# Mutational analysis of a nanobody designed against a UPF0033 domain-containing protein

The target was a UPF0033 domain-containing protein from Alphaproteobacteria.

Target sequence: MNTVHVVDARGMRCPWPALRAAKAMRAHNEVLILADDPIAPGELEALASRRGWQYMTVDDSRGPAFMLVSGQIPQ

Starting nanobody, numbered sequentially along the chain: QLQLVESGGGLVQAGGSLRLSCTASGSAALMGWFRQGPGKEREFVAYIIVSSLLTYYADSVKGRFTISRDNAKNTLYLQMNSLKSEDTAVYYCAARISWRKRAKVWGKGTRVTVSS

This is the structural model for those sequences.
Amino acid sequence: MNTVHVVDARGMRCPWPALRAAKAMRAHNEVLILADDPIAPGELEALASRRGWQYMTVDDSRGPAFMLVSGQIPQ
Amino acid sequence: QLQLVESGGGLVQAGGSLRLSCTASGSAALMGWFRQGPGKEREFVAYIIVSSLLTYYADSVKGRFTISRDNAKNTLYLQMNSLKSEDTAVYYCAARISWRKRAKVWGKGTRVTVSS
Repeated sequence: MNTVHVVDARGMRCPWPALRAAKAMRAHNEVLILADDPIAPGELEALASRRGWQYMTVDDSRGPAFMLVSGQIPQ
Repeated sequence: QLQLVESGGGLVQAGGSLRLSCTASGSAALMGWFRQGPGKEREFVAYIIVSSLLTYYADSVKGRFTISRDNAKNTLYLQMNSLKSEDTAVYYCAARISWRKRAKVWGKGTRVTVSS
């Protein structure tokens, strides 16, 4: 059982959180992104929409966190 | 409507172990544990992605706590080892029914008290 892959993009400004997330998604089906740029949530959601990925905010003690998941969960 | 019922809380000595359970009445995309200590905000403890069983932990519990799921029993577990007084909290089971829905479903919570 492996832990989810984490991309720590805290302190990075647009476009770097989304670029780092996209790179990680080439190798992983589920990625958790930490990002504190106020623009990052919109950029990550737009990236997910373009790619057909699921986008979800999640809680994390380190700050704003976002899950990207490739594949469909229509339920 | 998804329902979550926690159990397994109690009083335990520092350094001890405790296993929490959470039985779900239906399916979810993401399940996890949160906790709220005295005078504190509710905080994330651990997640499990139901389809892949990949896990994710808060730094404060990494290496000491293990989240797992028994698919046959539709039950989520939190194994808590090497407990510390700062782990004293009400522990809540939480679930996201789908990746699209933002709202979490919460259990009622189970109290864990760690005594020195």

All structures and binding outcomes came from computational prediction, and none was measured.

## 1. L53G

With L53G, the binder was expected to bind less tightly. Binder L53 had only grazed target N2, and the mutant could not be placed reliably on the target. So small a contact did not explain the loss, although glycine may have made the surrounding loop more flexible. The starting design remained the parent sequence.

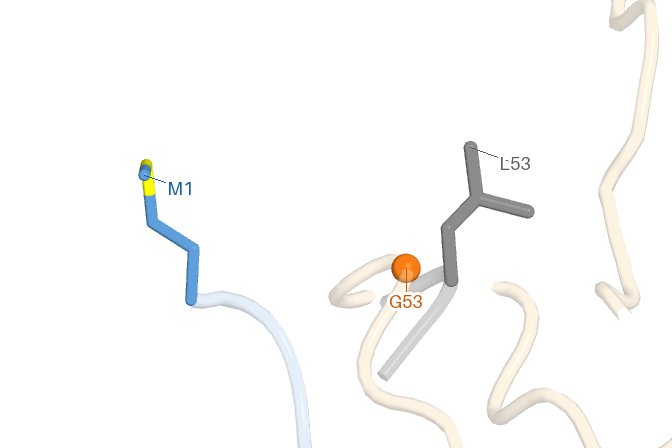
Binder mutation L53G near target M1, with the old side chain in gray, the new one in orange and the target in blue. Dashes in these pictures mark polar contacts in a single prediction; the text goes by what most predictions agree on, which may be fewer bonds.

## 2. R100S

The predicted interaction of the R100S mutant kept roughly the strength of the parent sequence. Binder R100 had brushed target Q54 and P74, whereas serine made no persistent contact. The long, charged side chain therefore appeared to contribute little in this background, and the mutation was not retained.

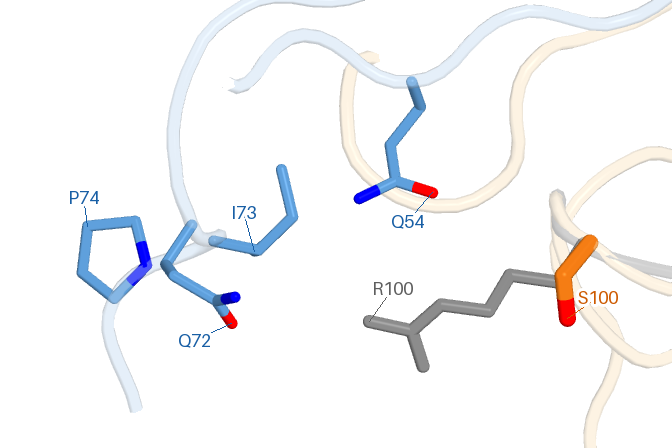
Binder mutation R100S with target Q54, Q72, I73 and P74.

## 3. R100L

The binder was next changed by R100L, and predicted binding was impaired. No dependable model of the complex emerged. Because serine had been tolerated, losing the arginine's marginal contacts with target Q54 and P74 was an unlikely cause. A hydrophobic side chain may instead have been poorly suited to this peripheral position. R100 was kept.

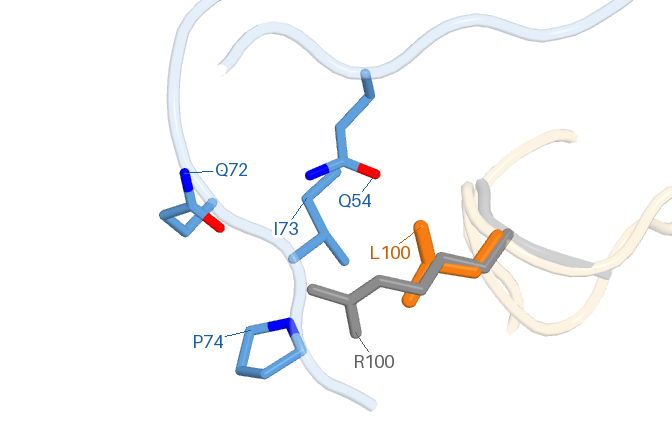
The R100L mutant laid onto the pose of the parent sequence, with target Q54, Q72, I73 and P74.

## 4. L54S

With L54S in place, the binder was predicted to outperform the parent sequence. Binder L54 had rested against N2, T3 and V4 near the target's N terminus, and against target E30. Serine kept the N2 contact and formed a hydrogen bond to E30. This suggested that a polar partner for the glutamate was worth more than the packing given up, since leucine can shield a carboxylate from water but cannot donate a hydrogen bond through its side chain. L54S was carried forward.

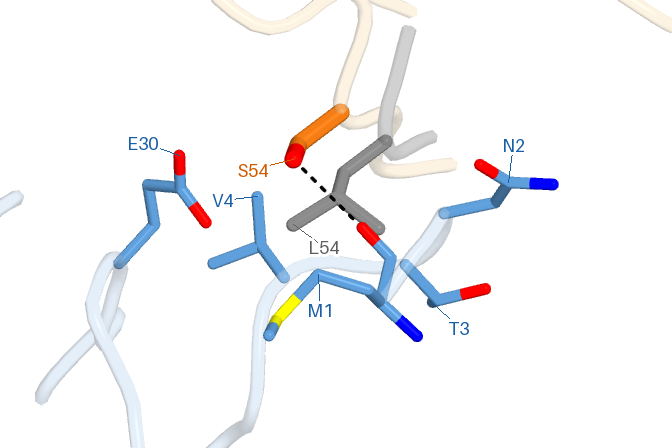
Binder mutation L54S with target M1, N2, T3, V4 and E30.

## 5. I49L

As far as predicted binding went, I49L was essentially neutral. Both isoleucine and leucine at binder position 49 lay against target E30 and M67. The two side chains have the same size and differ in branching, a distinction to which this patch seemed insensitive. The parent sequence retained I49.

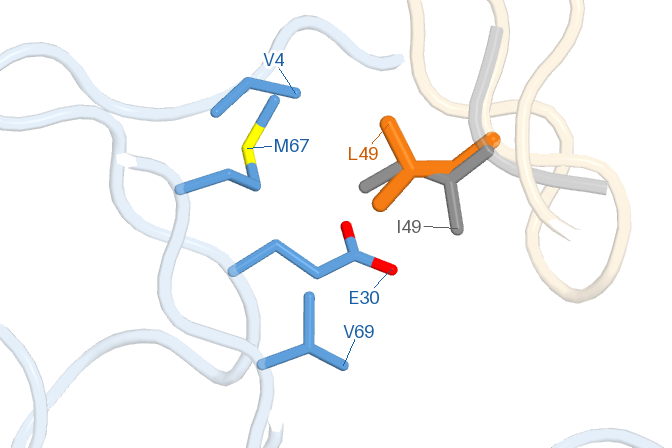
Binder mutation I49L with target V4, E30, M67 and V69.

## 6. Y56D

With Y56D, the binder was expected to bind far less tightly. Binder Y56 had nestled against target V4, V6, L32 and D60 while hydrogen bonding to D60 and R62. The mutant gave no reliable bound arrangement. Aspartate was probably too short and polar to cover the hydrophobic residues, and it would have brought a negative charge near target D60. The mutation was discarded.

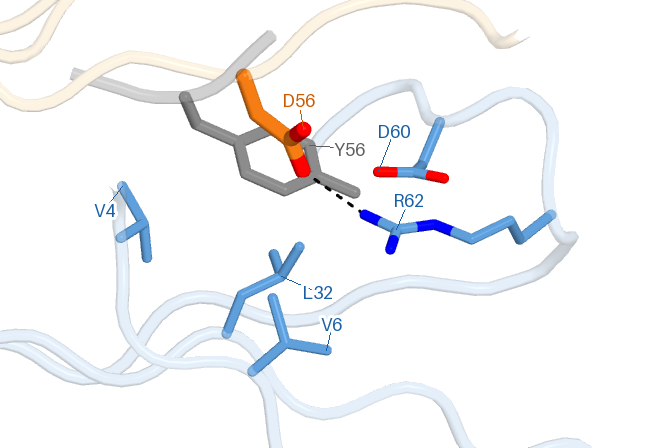
Binder mutation Y56D with target V4, V6, L32, D60 and R62.

## 7. Y56F

The modelled interaction of the Y56F mutant lost strength against the parent sequence. Phenylalanine preserves the aromatic ring but lacks the hydroxyl group, so its side chain could not hydrogen bond to target D60 or R62. The mutant's position on the target was uncertain, but a loss milder than that of Y56D suggested that both ring and hydroxyl contributed. Tyrosine stayed in place.

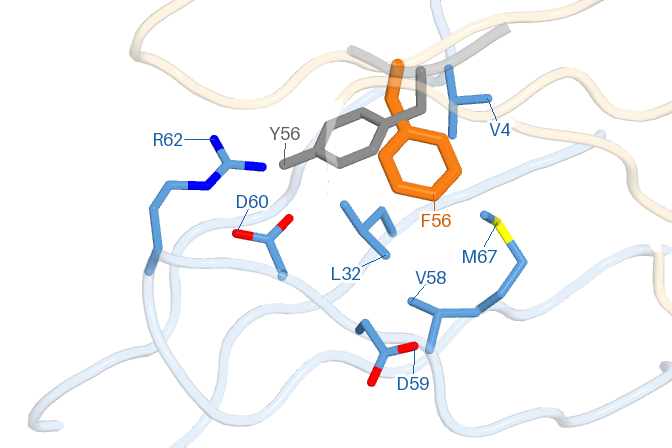
Binder mutation Y56F with target V4, L32, V58, D59, D60, R62 and M67.

## 8. Y56E

Changing the binder by Y56E led to a large impairment of predicted binding. The complex again could not be modelled with confidence. Glutamate reaches further than aspartate, yet it presumably had the same drawbacks: no ring to cover target V4, V6 and L32, and a charge repelled by target D60. Any attraction to target R62 apparently did not compensate, and the parent sequence was unchanged.

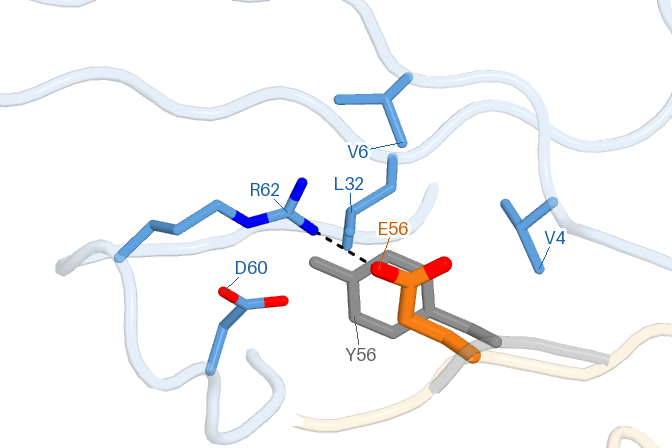
Binder mutation Y56E with target V4, V6, L32, D60 and R62.

## 9. R96Q and W99F

With R96Q and W99F in place, the binder was predicted to underperform the parent sequence. Binder R96 had leaned on target M56 and hydrogen bonded to the backbone of T57, while binder W99 had covered target Q54, M56, M67 and V69. Both replacements were smaller and may have covered these strands less well. The mutant had no trustworthy pose, however, and the loss could not be divided between the mutations. Neither was kept.

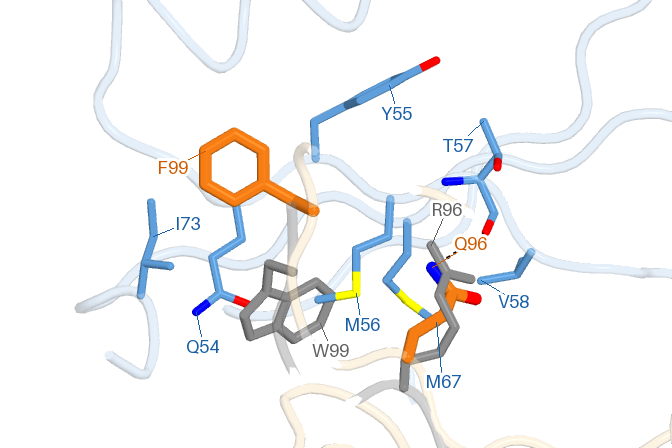
Binder mutations R96Q and W99F with target Q54 to V58, M67 and I73.

## 10. R96W

For predicted binding to the target, R96W was beneficial. Tryptophan maintained the contact with target M56 but gave up the hydrogen bond to the backbone of target T57. Methionine associates favorably with aromatic rings, so the broad indole plausibly made a better partner for M56, enough to outweigh the lost bond. R96W joined L54S in the parent sequence.

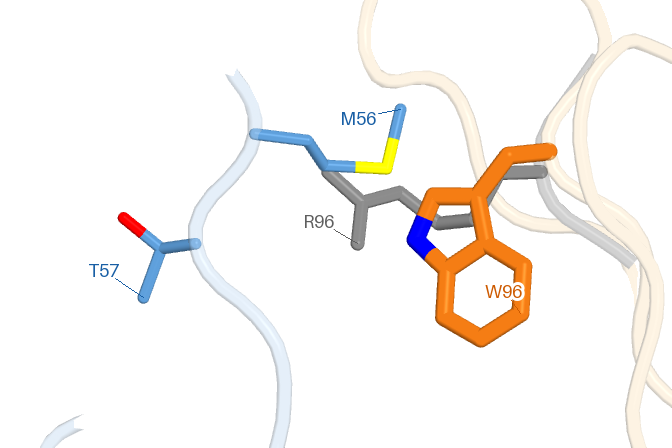
Binder mutation R96W with target M56 and T57.

## 11. W96Q

With W96Q, the binder was expected to bind much less tightly. Glutamine still touched target M56, and a salt bridge appeared elsewhere between binder D59 and target R62, so the contacts alone did not account for the decline. Taken with R96W, the result suggested that the extent and character of the surface offered to M56 mattered, and that a smaller, polar amide supplied too little. W96 was retained.

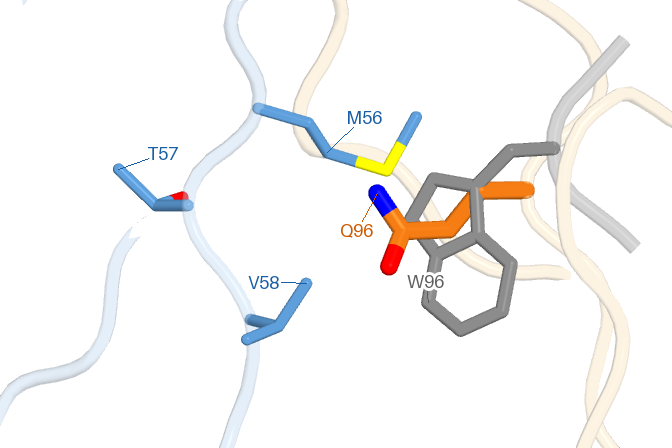
Binder mutation W96Q with target M56, T57 and V58.

## 12. Y47W and K104N

The computed interaction of the mutant carrying Y47W and K104N was far weaker than that of the parent sequence. Binder Y47 had sat against target V58 and hydrogen bonded to the backbone of target D59, a residue that binder K104 contacted only lightly in this parent. No convincing complex was obtained for the mutant. Tryptophan may have crowded the tyrosine site, and asparagine removed a positive charge near an acidic loop, but these effects could not be separated. Both mutations were dropped.

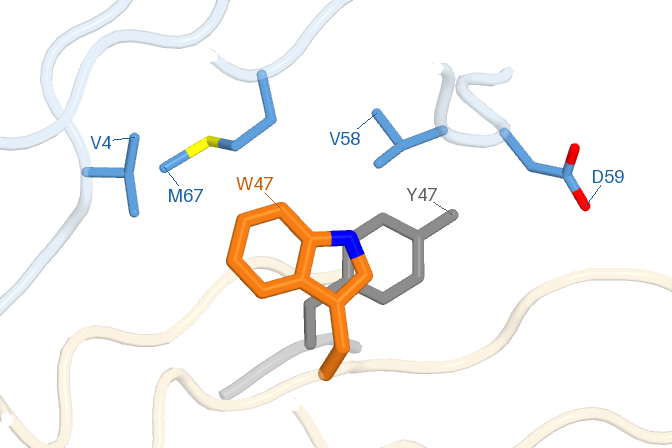
Binder mutation Y47W with target V4, V58, D59 and M67.

## 13. Y47F and T55R

The binder was changed by Y47F and T55R, and weaker predicted binding followed. Binder F47 lay against target L32 and M67, without the tyrosine's contact with V58 or its bond to the D59 backbone. Binder R55 preserved the main-chain hydrogen bonds to target N2 and V4 and added a contact with M1, while binder W99 lost touch with target M67. The missing hydroxyl was a plausible cause, although neither mutation was tested alone. The parent sequence stood.

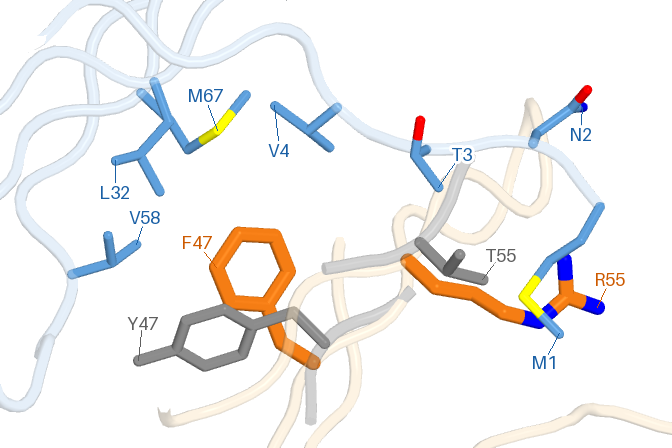
Binder mutations Y47F and T55R with target M1 to V4, L32, V58 and M67.

## 14. K101A

With K101A in place, the binder outperformed the parent sequence in the predictions. Neither lysine nor alanine at this position made a lasting contact with the target, so the contacts offered no explanation. An indirect effect on the binder loop bearing W96, W99 and R100 was possible. K101A was carried forward.

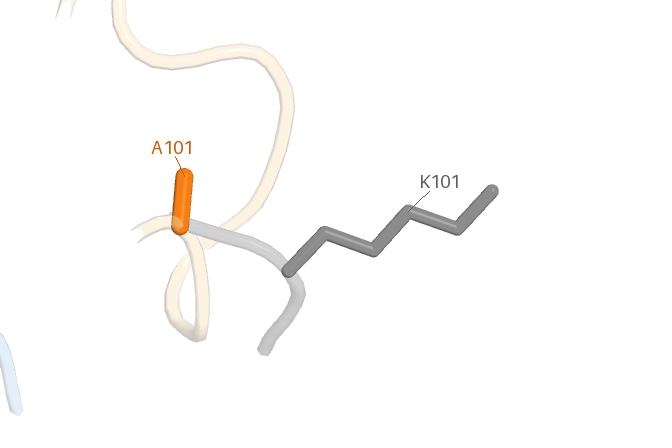
Binder mutation K101A, with no target residue close enough to be drawn.

## 15. S54R and S98Q

As far as modelled binding went, the combination of S54R and S98Q was beneficial. Where binder S54 had hydrogen bonded to target E30, arginine formed a salt bridge with it and lay along both E30 and N2. Binder position 98 only skimmed target M56 before and after mutation. Elsewhere, binder I49 regained contact with target M67, binder W99 reached target Y55, and binder R100 hydrogen bonded to target S49, while binder Y56 lost contact with target V4.

Charge pairing with E30 fitted the earlier advantage of serine over leucine, but the gain could not be assigned to S54R alone. Both mutations entered the parent sequence.

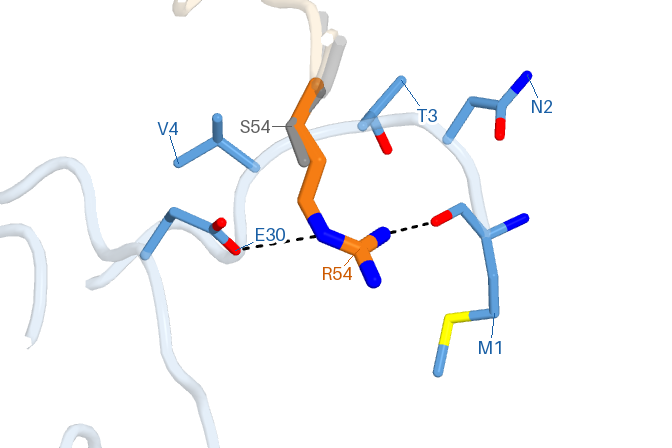
Binder mutation S54R with target M1, N2, T3, V4 and E30.

## 16. W96L and W99Y

With W96L and W99Y, the binder was expected to bind far less tightly. Binder W96 had covered target M56 and V58, and binder W99 had spanned target Q54, Y55, M56, M67 and V69. The mutant's binding mode could not be established. Leucine remains hydrophobic and tyrosine aromatic, so the loss suggested that the size or shape of tryptophan mattered at one or both positions. Both tryptophans were kept.

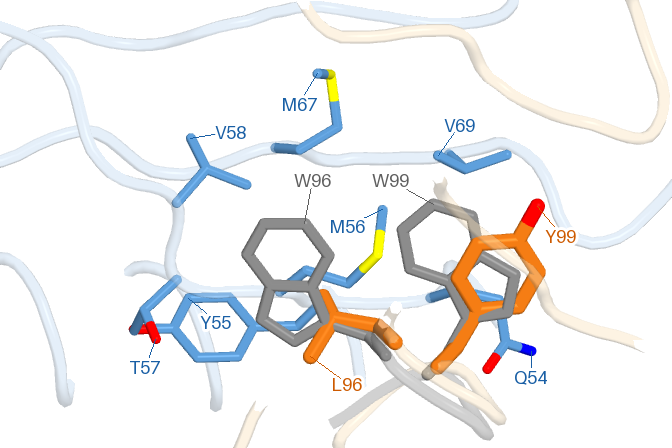
Binder mutations W96L and W99Y with target Q54 to V58, M67 and V69.

## 17. T55I

The predicted interaction of the T55I mutant was about as strong as that of the parent sequence. Isoleucine preserved the main-chain hydrogen bonds to target N2 and V4 and added a contact with T3, while binder W99 no longer reached target Y55. Position 55 appeared to act mainly through its backbone, which either β-branched residue could present in an extended conformation. The mutation was not adopted.

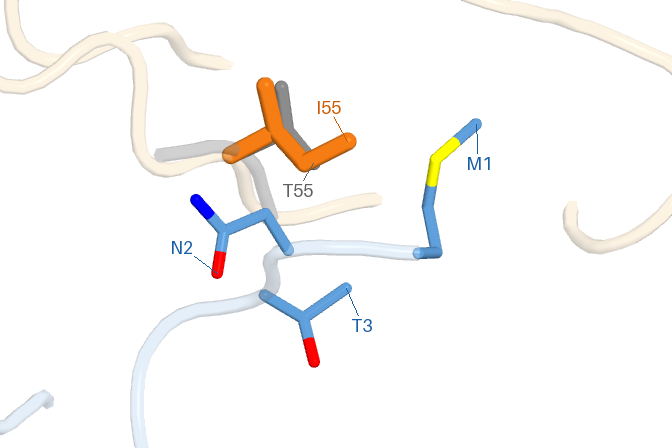
Binder mutation T55I with target M1, N2 and T3.

## 18. Y56M

The binder was changed by Y56M, which severely impaired predicted binding. In this parent, binder Y56 had contacted target V6, L32 and D60 and hydrogen bonded to D60 and R62. Methionine retained only the L32 contact, and binder W99 also separated from target Y55. A flexible hydrophobic chain apparently could not replace a rigid ring with a polar tip, and Y56 was retained.

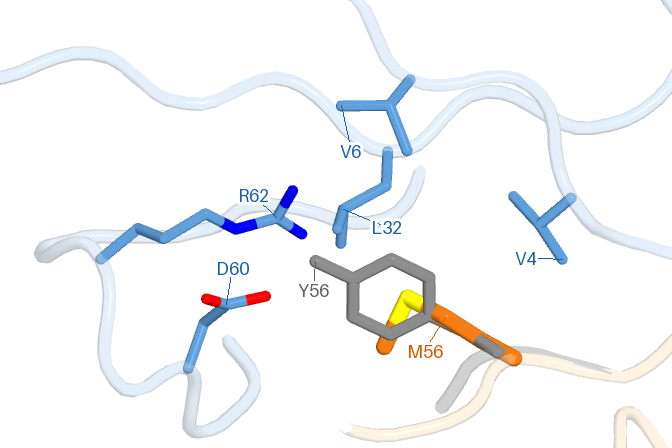
Binder mutation Y56M with target V4, V6, L32, D60 and R62.

## The highest-ranked design

The best design was the mutant of section 15, which differed from the start by L54R, R96W, S98Q and K101A. It was predicted to bind far better than the starting nanobody, and its interface was modelled with confidence.

Final sequence: QLQLVESGGGLVQAGGSLRLSCTASGSAALMGWFRQGPGKEREFVAYIIVSSLRTYYADSVKGRFTISRDNAKNTLYLQMNSLKSEDTAVYYCAAWIQWRARAKVWGKGTRVTVSS

In this model, binder S52 also hydrogen bonded to target E30, and binder K104 formed a salt bridge with target D59. Binder R100, once marginal, made a salt bridge with target E45 and hydrogen bonds to S49 and the backbones of W53 and Y55. Its earlier tolerance of serine might therefore not have extended to this background.

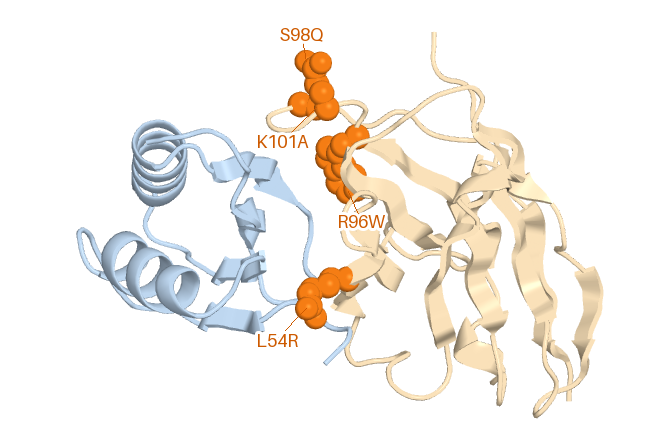
The final complex, with the target in pale blue, the binder in pale orange and side chains that differ from the start as orange spheres.

## What the predictions favored

The predictions favored large aromatic side chains over the target's strands. Tyrosine at binder position 56 surpassed every replacement tried, probably because it joined hydrophobic contact at target V6 and L32 with hydrogen bonding to D60 and R62. Tryptophans at binder positions 96 and 99 covered the patch around target M56, although only the preference at 96 was isolated by single mutations.

Around these residues, the favored designs satisfied the target's polar groups. They offered target E30 a hydrogen-bond donor or positive charge at binder position 54, and met target D59 with binder Y47 and K104, each tested only in a double mutant. Binder position 55 paired with the target backbone as either threonine or isoleucine, position 49 accepted isoleucine or leucine, and alanine was preferred to lysine at 101.

The predictions argued most strongly against acidic residues or methionine at binder position 56 and glutamine at 96, and also against phenylalanine at 56, glycine at 53 and leucine at 54 or 100. Every double mutant that replaced binder Y47 or W99 was predicted to bind more weakly, which favored leaving both in place.